Engineer: The target is the bacterial iron-sulfur cluster assembly protein CyaY: MNPSEFDSLADAMMERIARAVEESGADCDCEPKDAGVLELEFADGSRIVVNRHSAAREIWVAARSGGYHFRWNGSGWVDTRGGGELLAALSKLVSEQSNRAVVLR

The starting binder is a nanobody: QVQLVETGGGLVQAGGSLRLSCAASGNTSSIFRMGWYRQAPGKQRELVAAITRGGRTKYADSVQGRFTISRDNAKNAVYLQMNSLTPEDTAVYFCNARKYITRGRFGYVDYWGQGTQVTVSS

Folding the sequences together gives this model.
């Protein structure tokens, strides 16, 4: 994957994440930050940070439970350590930090 | 394109109160933050207060405890209650909306109202 393809796919995924969080009704504020970072802030003050890492060609997620890395496999963004698809993983993380079941689509 | 219309500015004596209103229209679905900025002559525009879609607020130190921002999501409107006004609060107040951008690269864009003058006389 060349850098231009990564940037296009990653930007599309970041926008999809932001839209999915807004549409989910999750009790958090979803804010794009400078440098293309997306920050979710929860009622308890905890955060999830979603960031692009162009050199690694990954999307990185920093949550209370730890750091997670996702890579494009030709059809989806999947955890580099076998933890599943990005939106599914984020659904679990958002559910944990909002203390309610959330499904991101 | 978002259009912002401010109302409520004017002349008020020190110690008085004003309430600013701003309504957003157009393509408002991706607005994630609204707020008020102000600009006094010869100074840079500065944040006064902001509120997220979820209701979380931020205030400049100089207005904390005197100003209250609130939001009516159904009307896409934001309000600024300004109490205990002093001449230092004299400025043009601008409504602001931040919206996700999805074309080109992920990020945000700011939209601004025309501004409304607030003058606090001593």
């Amino acid at each position: 994957m060349n850098p231009s393809e990564f940037d296009s796919l990653a930007d599309a995924m970041m926008e999809r994440i932001a839209r999915a969080v807004e549409e989910s009704g999750a009790d958090c504020d979803c804010e794009p930050k400078d440098a293309g970072v997306l920050e979710l802030e929860f009622a308890d003050g905890s955060r999830i940070v979603v960031n692009r890492h162009s050199a690694a060609r990954e999307i990185w997620v920093a949550a209370r439970s730890g750091g997670y890395h996702f890579r494009w496999n030709g059809s989806g963004w999947v955890d580099t350590r076998g933890g599943g698809e990005l939106l599914a993983a984020l659904s679990k993380l958002v559910s944990e930090q909002s203390n309610r079941a959330v499904v991101l689509r | 394109q978002v259009q912002l219309v401010e109302t409520g500015g004017g002349l008020v004596q020190a110690g008085g109160s004003l309430r600013l209103s701003c309504a957003a229209s157009g393509n408002t679905s991706s607005i994630f933050r609204m707020g008020w900025y102000r600009q006094a002559p010869g100074k840079q525009r500065e944040l006064v207060a902001a509120i997220t879609r979820g209701g979380r607020t931020k205030y400049a130190d100089s207005v904390q405890g005197r100003f209250t921002i609130s939001r009516d999501n159904a009307k896409n409107a934001v309000y600024l209650q300004m109490n205990s006004l002093t001449p230092e609060d004299t400025a043009v107040y601008f409504c602001n909306a931040r919206k996700y951008i999805t074309r080109g690269r992920f990020g945000y864009v700011d939209y601004w109202g025309q501004g409304t003058q607030v003058t606090v006389s001593s």

Where does it sit?

Analyst: On an acidic face of the target, between a helix bearing Asp11, Glu15 and Glu22 and a strand bearing Asp29 and Glu31, with nonpolar Met14, Ala18, Pro32 and Leu38 among them. Numbering is sequential along each chain, without an antibody scheme. All structures and binding changes here are computed, not measured.

Engineer: The binder's CDR3 residue Phe106 lies against the target's Met14, Glu15, Pro32, Gly36 and Leu38. What about tryptophan in its place?

Analyst: Predicted binding is reduced, and no reliable pose emerges. The larger ring may not fit.

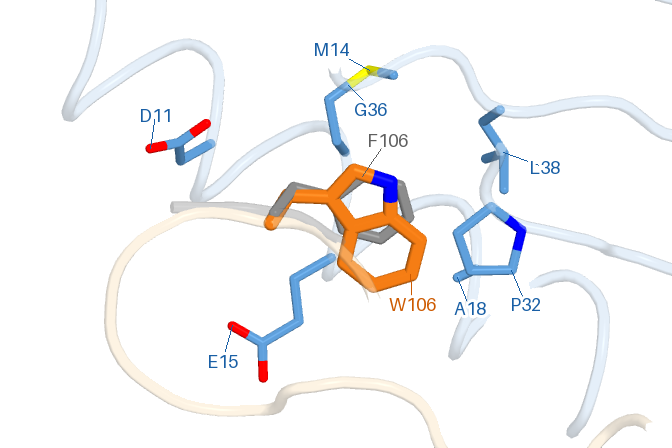
Tryptophan in place of Phe106 near Met14, Pro32 and Leu38, with the old side chain gray, the new orange and target residues blue. Each close-up shows one of several predicted models, with close polar atoms joined by dashes; the discussion ignores those that don't recur across predictions.

Engineer: And tyrosine in place of Arg53, in CDR2, which only grazes the target's Glu22 and Asp29?

Analyst: That is expected to hurt, and the placement becomes uncertain. Positive charge may matter near those acids even without close contact.

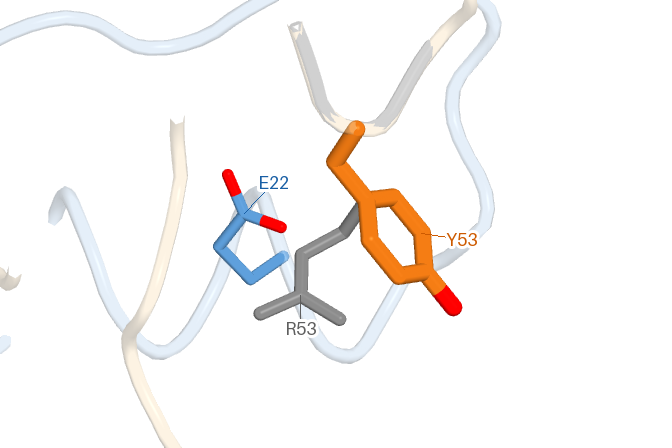
Tyrosine in place of Arg53, overlaid on the earlier pose beside Glu22.

Engineer: Consider leucine in place of Tyr100 and tyrosine in place of Arg105. Tyr100 touches the target's Ala18 and Pro32 and hydrogen-bonds to Glu22 and Cys30; Arg105 sits near its like-charged Arg52.

Analyst: Predicted binding is reduced, with no dependable pose. Losing the ring at 100 may outweigh any relief from repulsion.

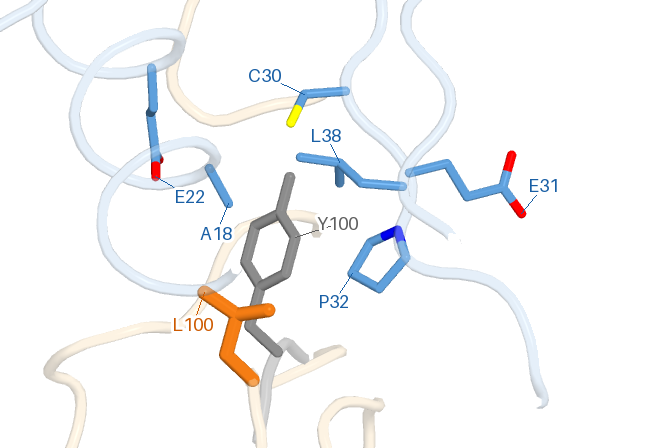
Leucine in place of Tyr100 near Ala18, Glu22 and Pro32.

Engineer: What about valine in place of Arg56, which forms salt bridges with the target's Asp27 and Asp29?

Analyst: It is expected to hurt. The binder shifts, valine meets the target's Glu23, and binder Thr52 loses its hydrogen bond to Asp29. The salt bridges probably anchored CDR2.

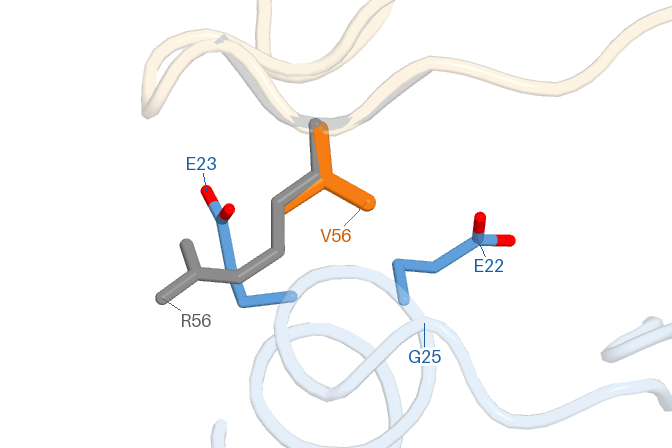
Valine in place of Arg56 near Glu22 and Glu23, with the old binder overlaid on the new pose.

Engineer: And serine in place of Gly54, whose backbone hydrogen-bonds to the target's Asp29?

Analyst: Predicted binding is improved, making this mutant the current lead. Serine keeps that bond and adds another, probably because its small hydroxyl suits the carboxylate. Binder Arg105 also gains salt bridges to Asp7 and Asp11.

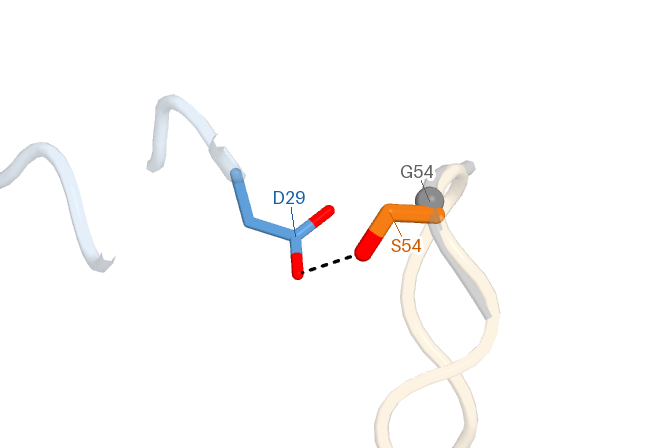
Serine in place of Gly54 beside Asp29.

Engineer: On that lead, what about lysine in place of Arg98, which has no lasting target contact?

Analyst: Predicted binding is essentially unchanged, so the lead stays. Lysine keeps the charge and likewise makes no steady contact, though binder Arg33 gains a salt bridge to the target's Glu31.

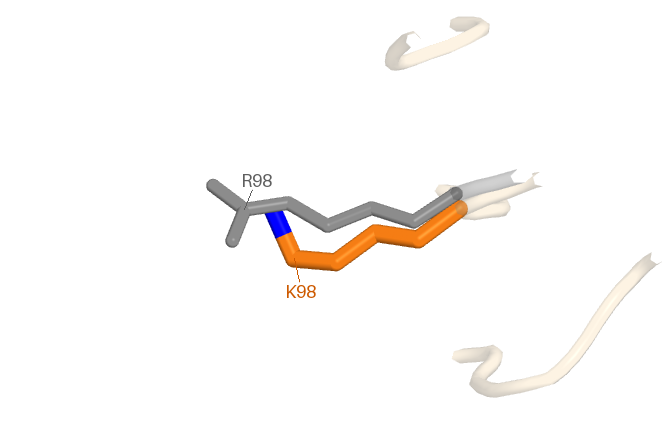
Lysine in place of Arg98, with no target residue close enough to draw.

Engineer: Take lysine in place of both Thr52 and Gly104, with valine in place of Phe106. Thr52 hydrogen-bonds to the target's Asp29, Gly104 brushes Asp11, and Phe106 covers the nonpolar patch.

Analyst: Predicted binding is sharply reduced. Lys52 pairs with the target's Glu31 but loses the Asp29 hydrogen bond, Lys104 adds little, and valine covers less surface. These losses probably outweigh the new salt bridge.

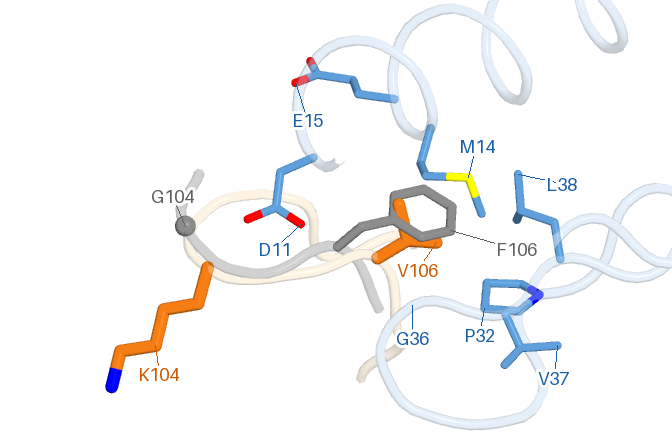
Valine in place of Phe106 and lysine in place of Gly104 near Asp11, Met14 and Leu38.

Engineer: How about tyrosine in place of Ser54 and arginine in place of Tyr108? Ser54 holds the target's Asp29; Tyr108 touches Pro32 and Lys33 and hydrogen-bonds to Asp34.

Analyst: They are expected to hurt badly. Arg108 pairs with the target's Glu31, while Tyr54 leaves Asp29 for Glu22 and Glu23. Abandoning Asp29 is a plausible cause, though neither substitution is isolated.

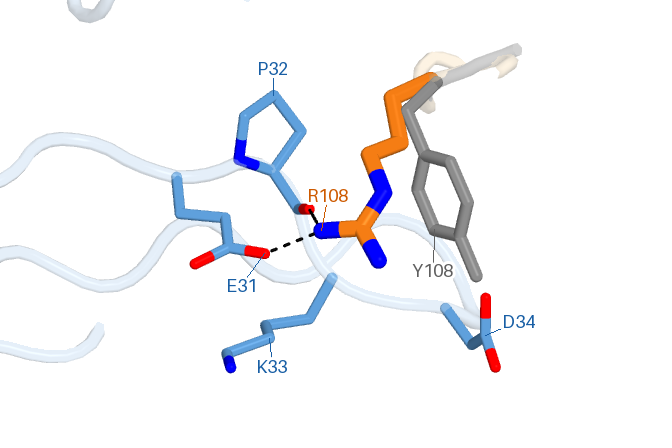
Arginine in place of Tyr108 near Glu31, Pro32 and Asp34.

Engineer: Suppose asparagine goes in place of both Gly104 and Tyr108, and glutamate in place of Phe106. They sit by the target's Asp11, Pro32 and nonpolar patch, respectively.

Analyst: Predicted binding is greatly reduced, without a trustworthy pose. Two packing rings disappear, and the acidic surface may repel glutamate.

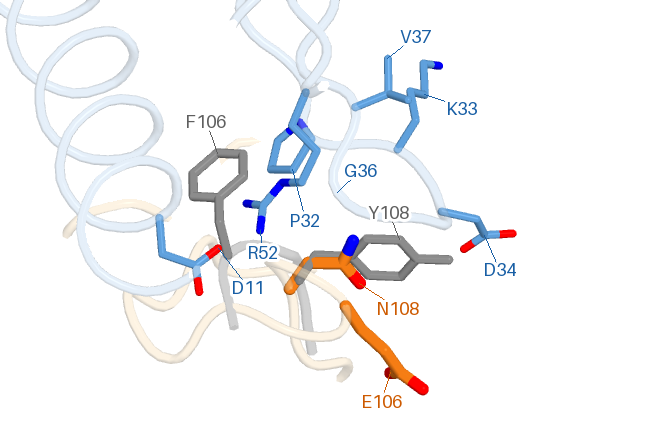
Glutamate in place of Phe106 and asparagine in place of Tyr108, overlaid on the earlier pose near Asp11, Pro32 and Asp34.

Engineer: What about lysine in place of both Ser30 and Arg98, plus phenylalanine in place of Tyr100? Only Tyr100 makes steady contacts, including hydrogen bonds to the target's Glu22 and Cys30.

Analyst: This is expected to help, and the mutant becomes the current lead. Phe100 gives up those bonds but packs more broadly, reaching the target's Glu31 and Leu38. Neither lysine makes steady contact. Lys98 alone was neutral, so the packing or Lys30's added charge may be responsible.

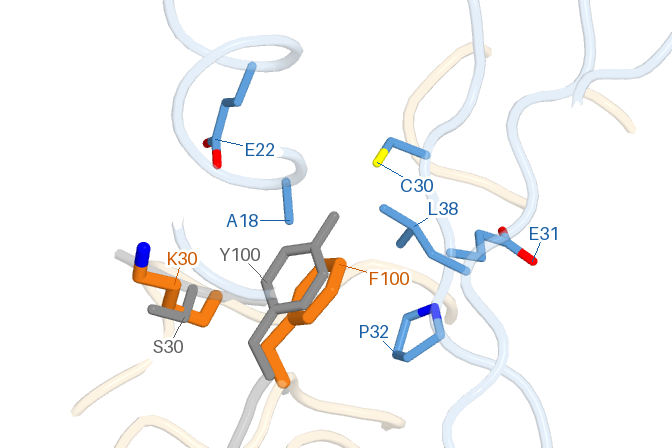
Phenylalanine in place of Tyr100 and lysine in place of Ser30, with Ala18, Pro32 and Leu38.

Engineer: Now asparagine in place of Arg56, which pairs with the target's Asp29, and valine in place of Phe106, on the nonpolar patch?

Analyst: Predicted binding is much reduced. The salt bridge becomes a hydrogen bond, and valine retains only the target's Met14, Pro32 and Leu38. Both losses could contribute.

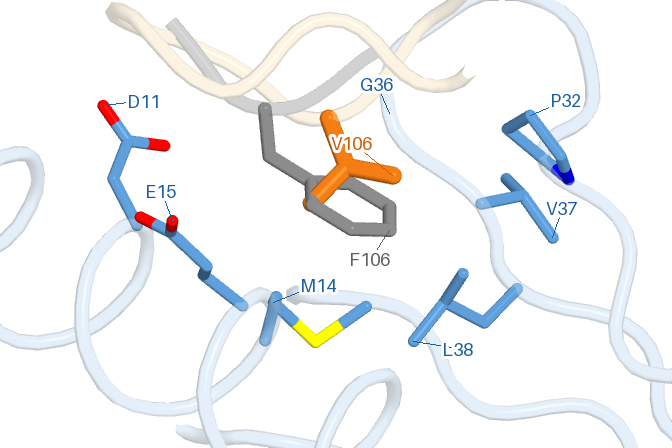
Valine in place of Phe106 near Met14, Pro32 and Leu38.

Engineer: And tyrosine in place of Phe32, which rests on the target's Glu31 and Pro32, with asparagine in place of Phe106, on that same patch?

Analyst: Predicted binding is improved, and this becomes the current lead. Tyr32 keeps the same partners. Asn106 touches the target's Met14 and hydrogen-bonds to Arg52 and the backbones of Ala35 and Val37. Binder Lys30 now pairs with Glu15, although Tyr108 loses its contacts. The new polar bonds may compensate for the ring, but credit cannot be divided.

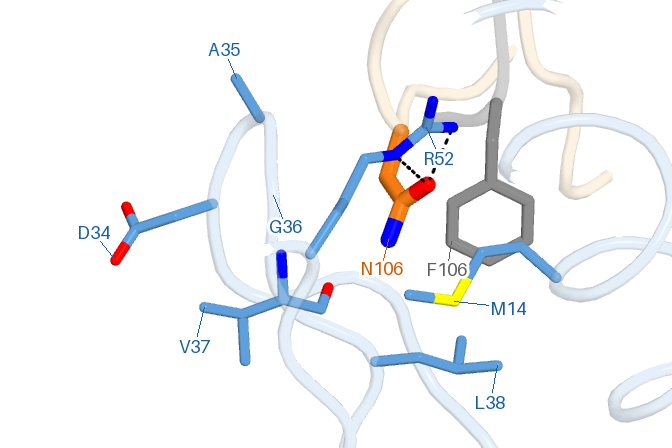
Asparagine in place of Phe106 near Ala35, Val37 and Arg52.

Engineer: Consider aspartate in place of Tyr32, tryptophan in place of Phe100 and serine in place of Gly107. Both rings rest on the target's Pro32, which Gly107 skims.

Analyst: They are expected to hurt greatly, and the pose is unresolved. Aspartate may repel the target's Glu31, and tryptophan may crowd the patch.

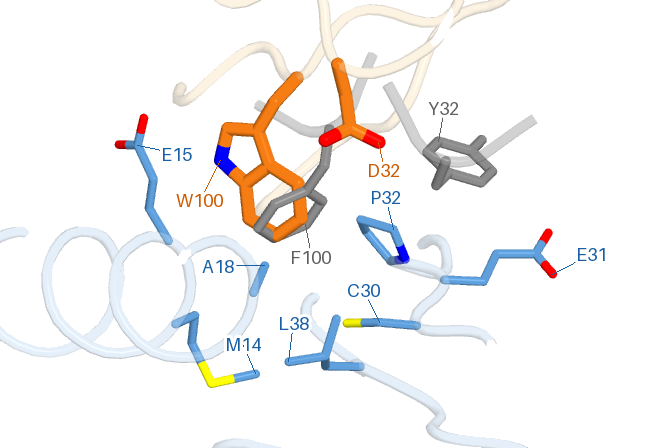
Tryptophan in place of Phe100 and aspartate in place of Tyr32 near Ala18, Glu31 and Pro32.

Engineer: What of lysine in place of Tyr32, threonine in place of Ile101 and isoleucine in place of Thr102? Tyr32 covers the target's Glu31 and Pro32; Ile101 grazes Glu15, while Thr102 hydrogen-bonds to it.

Analyst: Predicted binding is steeply reduced, with no credible placement. Losing the ring or Thr102's hydroxyl could explain it.

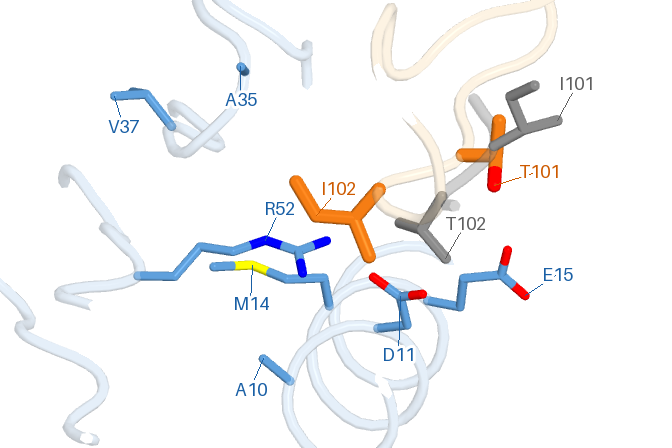
Isoleucine in place of Thr102 and threonine in place of Ile101, overlaid on the earlier pose near Asp11 and Glu15.

Engineer: And serine in place of Thr102, which contacts the target's Asp11 and Glu15, with phenylalanine in place of Arg103, which brushes Asp11?

Analyst: The pair is expected to hurt a lot. Serine keeps one hydrogen bond to Glu15 but loses the backbone bond and the Asp11 contact; Phe103 finds no steady partner. Threonine's methyl or arginine's charge may matter.

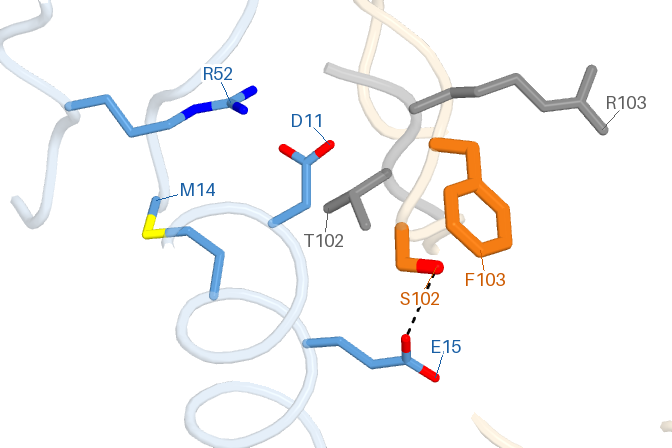
Serine in place of Thr102 and phenylalanine in place of Arg103 near Asp11 and Glu15.

Engineer: How about tyrosine in place of Thr28, phenylalanine in place of Thr102 and methionine in place of Asn106? Thr28 skims the target's Glu22, Thr102 bonds to Glu15, and Asn106 to Ala35, Val37 and Arg52.

Analyst: Predicted binding is heavily reduced. Tyr28 makes no steady contact. Phe102 and Met106 pack around the target's Met14, but the hydrogen bonds at both positions vanish, and packing apparently cannot replace them.

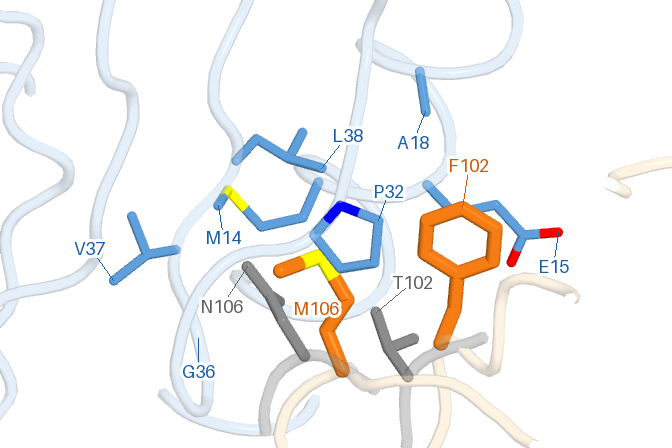
Methionine in place of Asn106 and phenylalanine in place of Thr102 near Met14, Glu15 and Leu38.

Engineer: Which design comes out best?

Analyst: The lead carrying Lys30, Tyr32, Ser54, Lys98, Phe100 and Asn106, with a confidently modelled interface and predicted binding far improved over the start: QVQLVETGGGLVQAGGSLRLSCAASGNTSKIYRMGWYRQAPGKQRELVAAITRSGRTKYADSVQGRFTISRDNAKNAVYLQMNSLTPEDTAVYFCNAKKFITRGRNGYVDYWGQGTQVTVSS

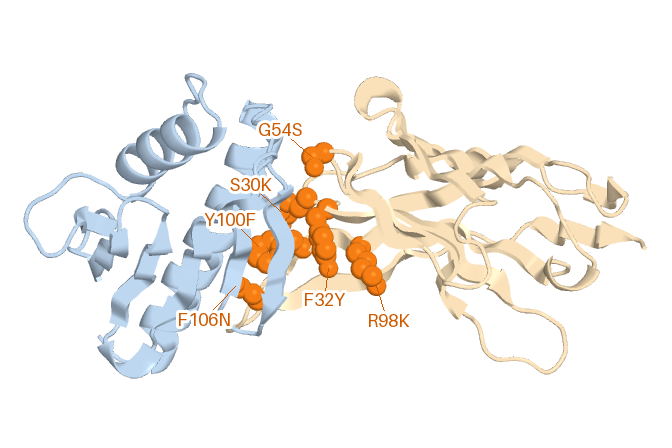
The final complex, target pale blue and binder pale orange, with side chains that differ from the start as orange spheres.

Engineer: What does this target want from a binder?

Analyst: The predictions favor positive charges and small hydrogen-bond donors facing its acids. Binder Thr52, Ser54 and Arg56 hold Asp29, Arg53 pairs with Glu22, Arg33 with Glu31, and Lys30 and Thr102 engage Glu15. They also favor phenylalanine at 100 on the nonpolar patch and an aromatic ring at 32 against the target's Pro32. At 106, phenylalanine can pack, while the best design uses asparagine to bond with the target's backbone and Arg52.

They disfavor tryptophan at 106 and removing arginine at 53 or 56. Less certainly, since these came in combinations, they argue against added acids, valine at 106, leucine or tryptophan at 100, and replacing Thr102.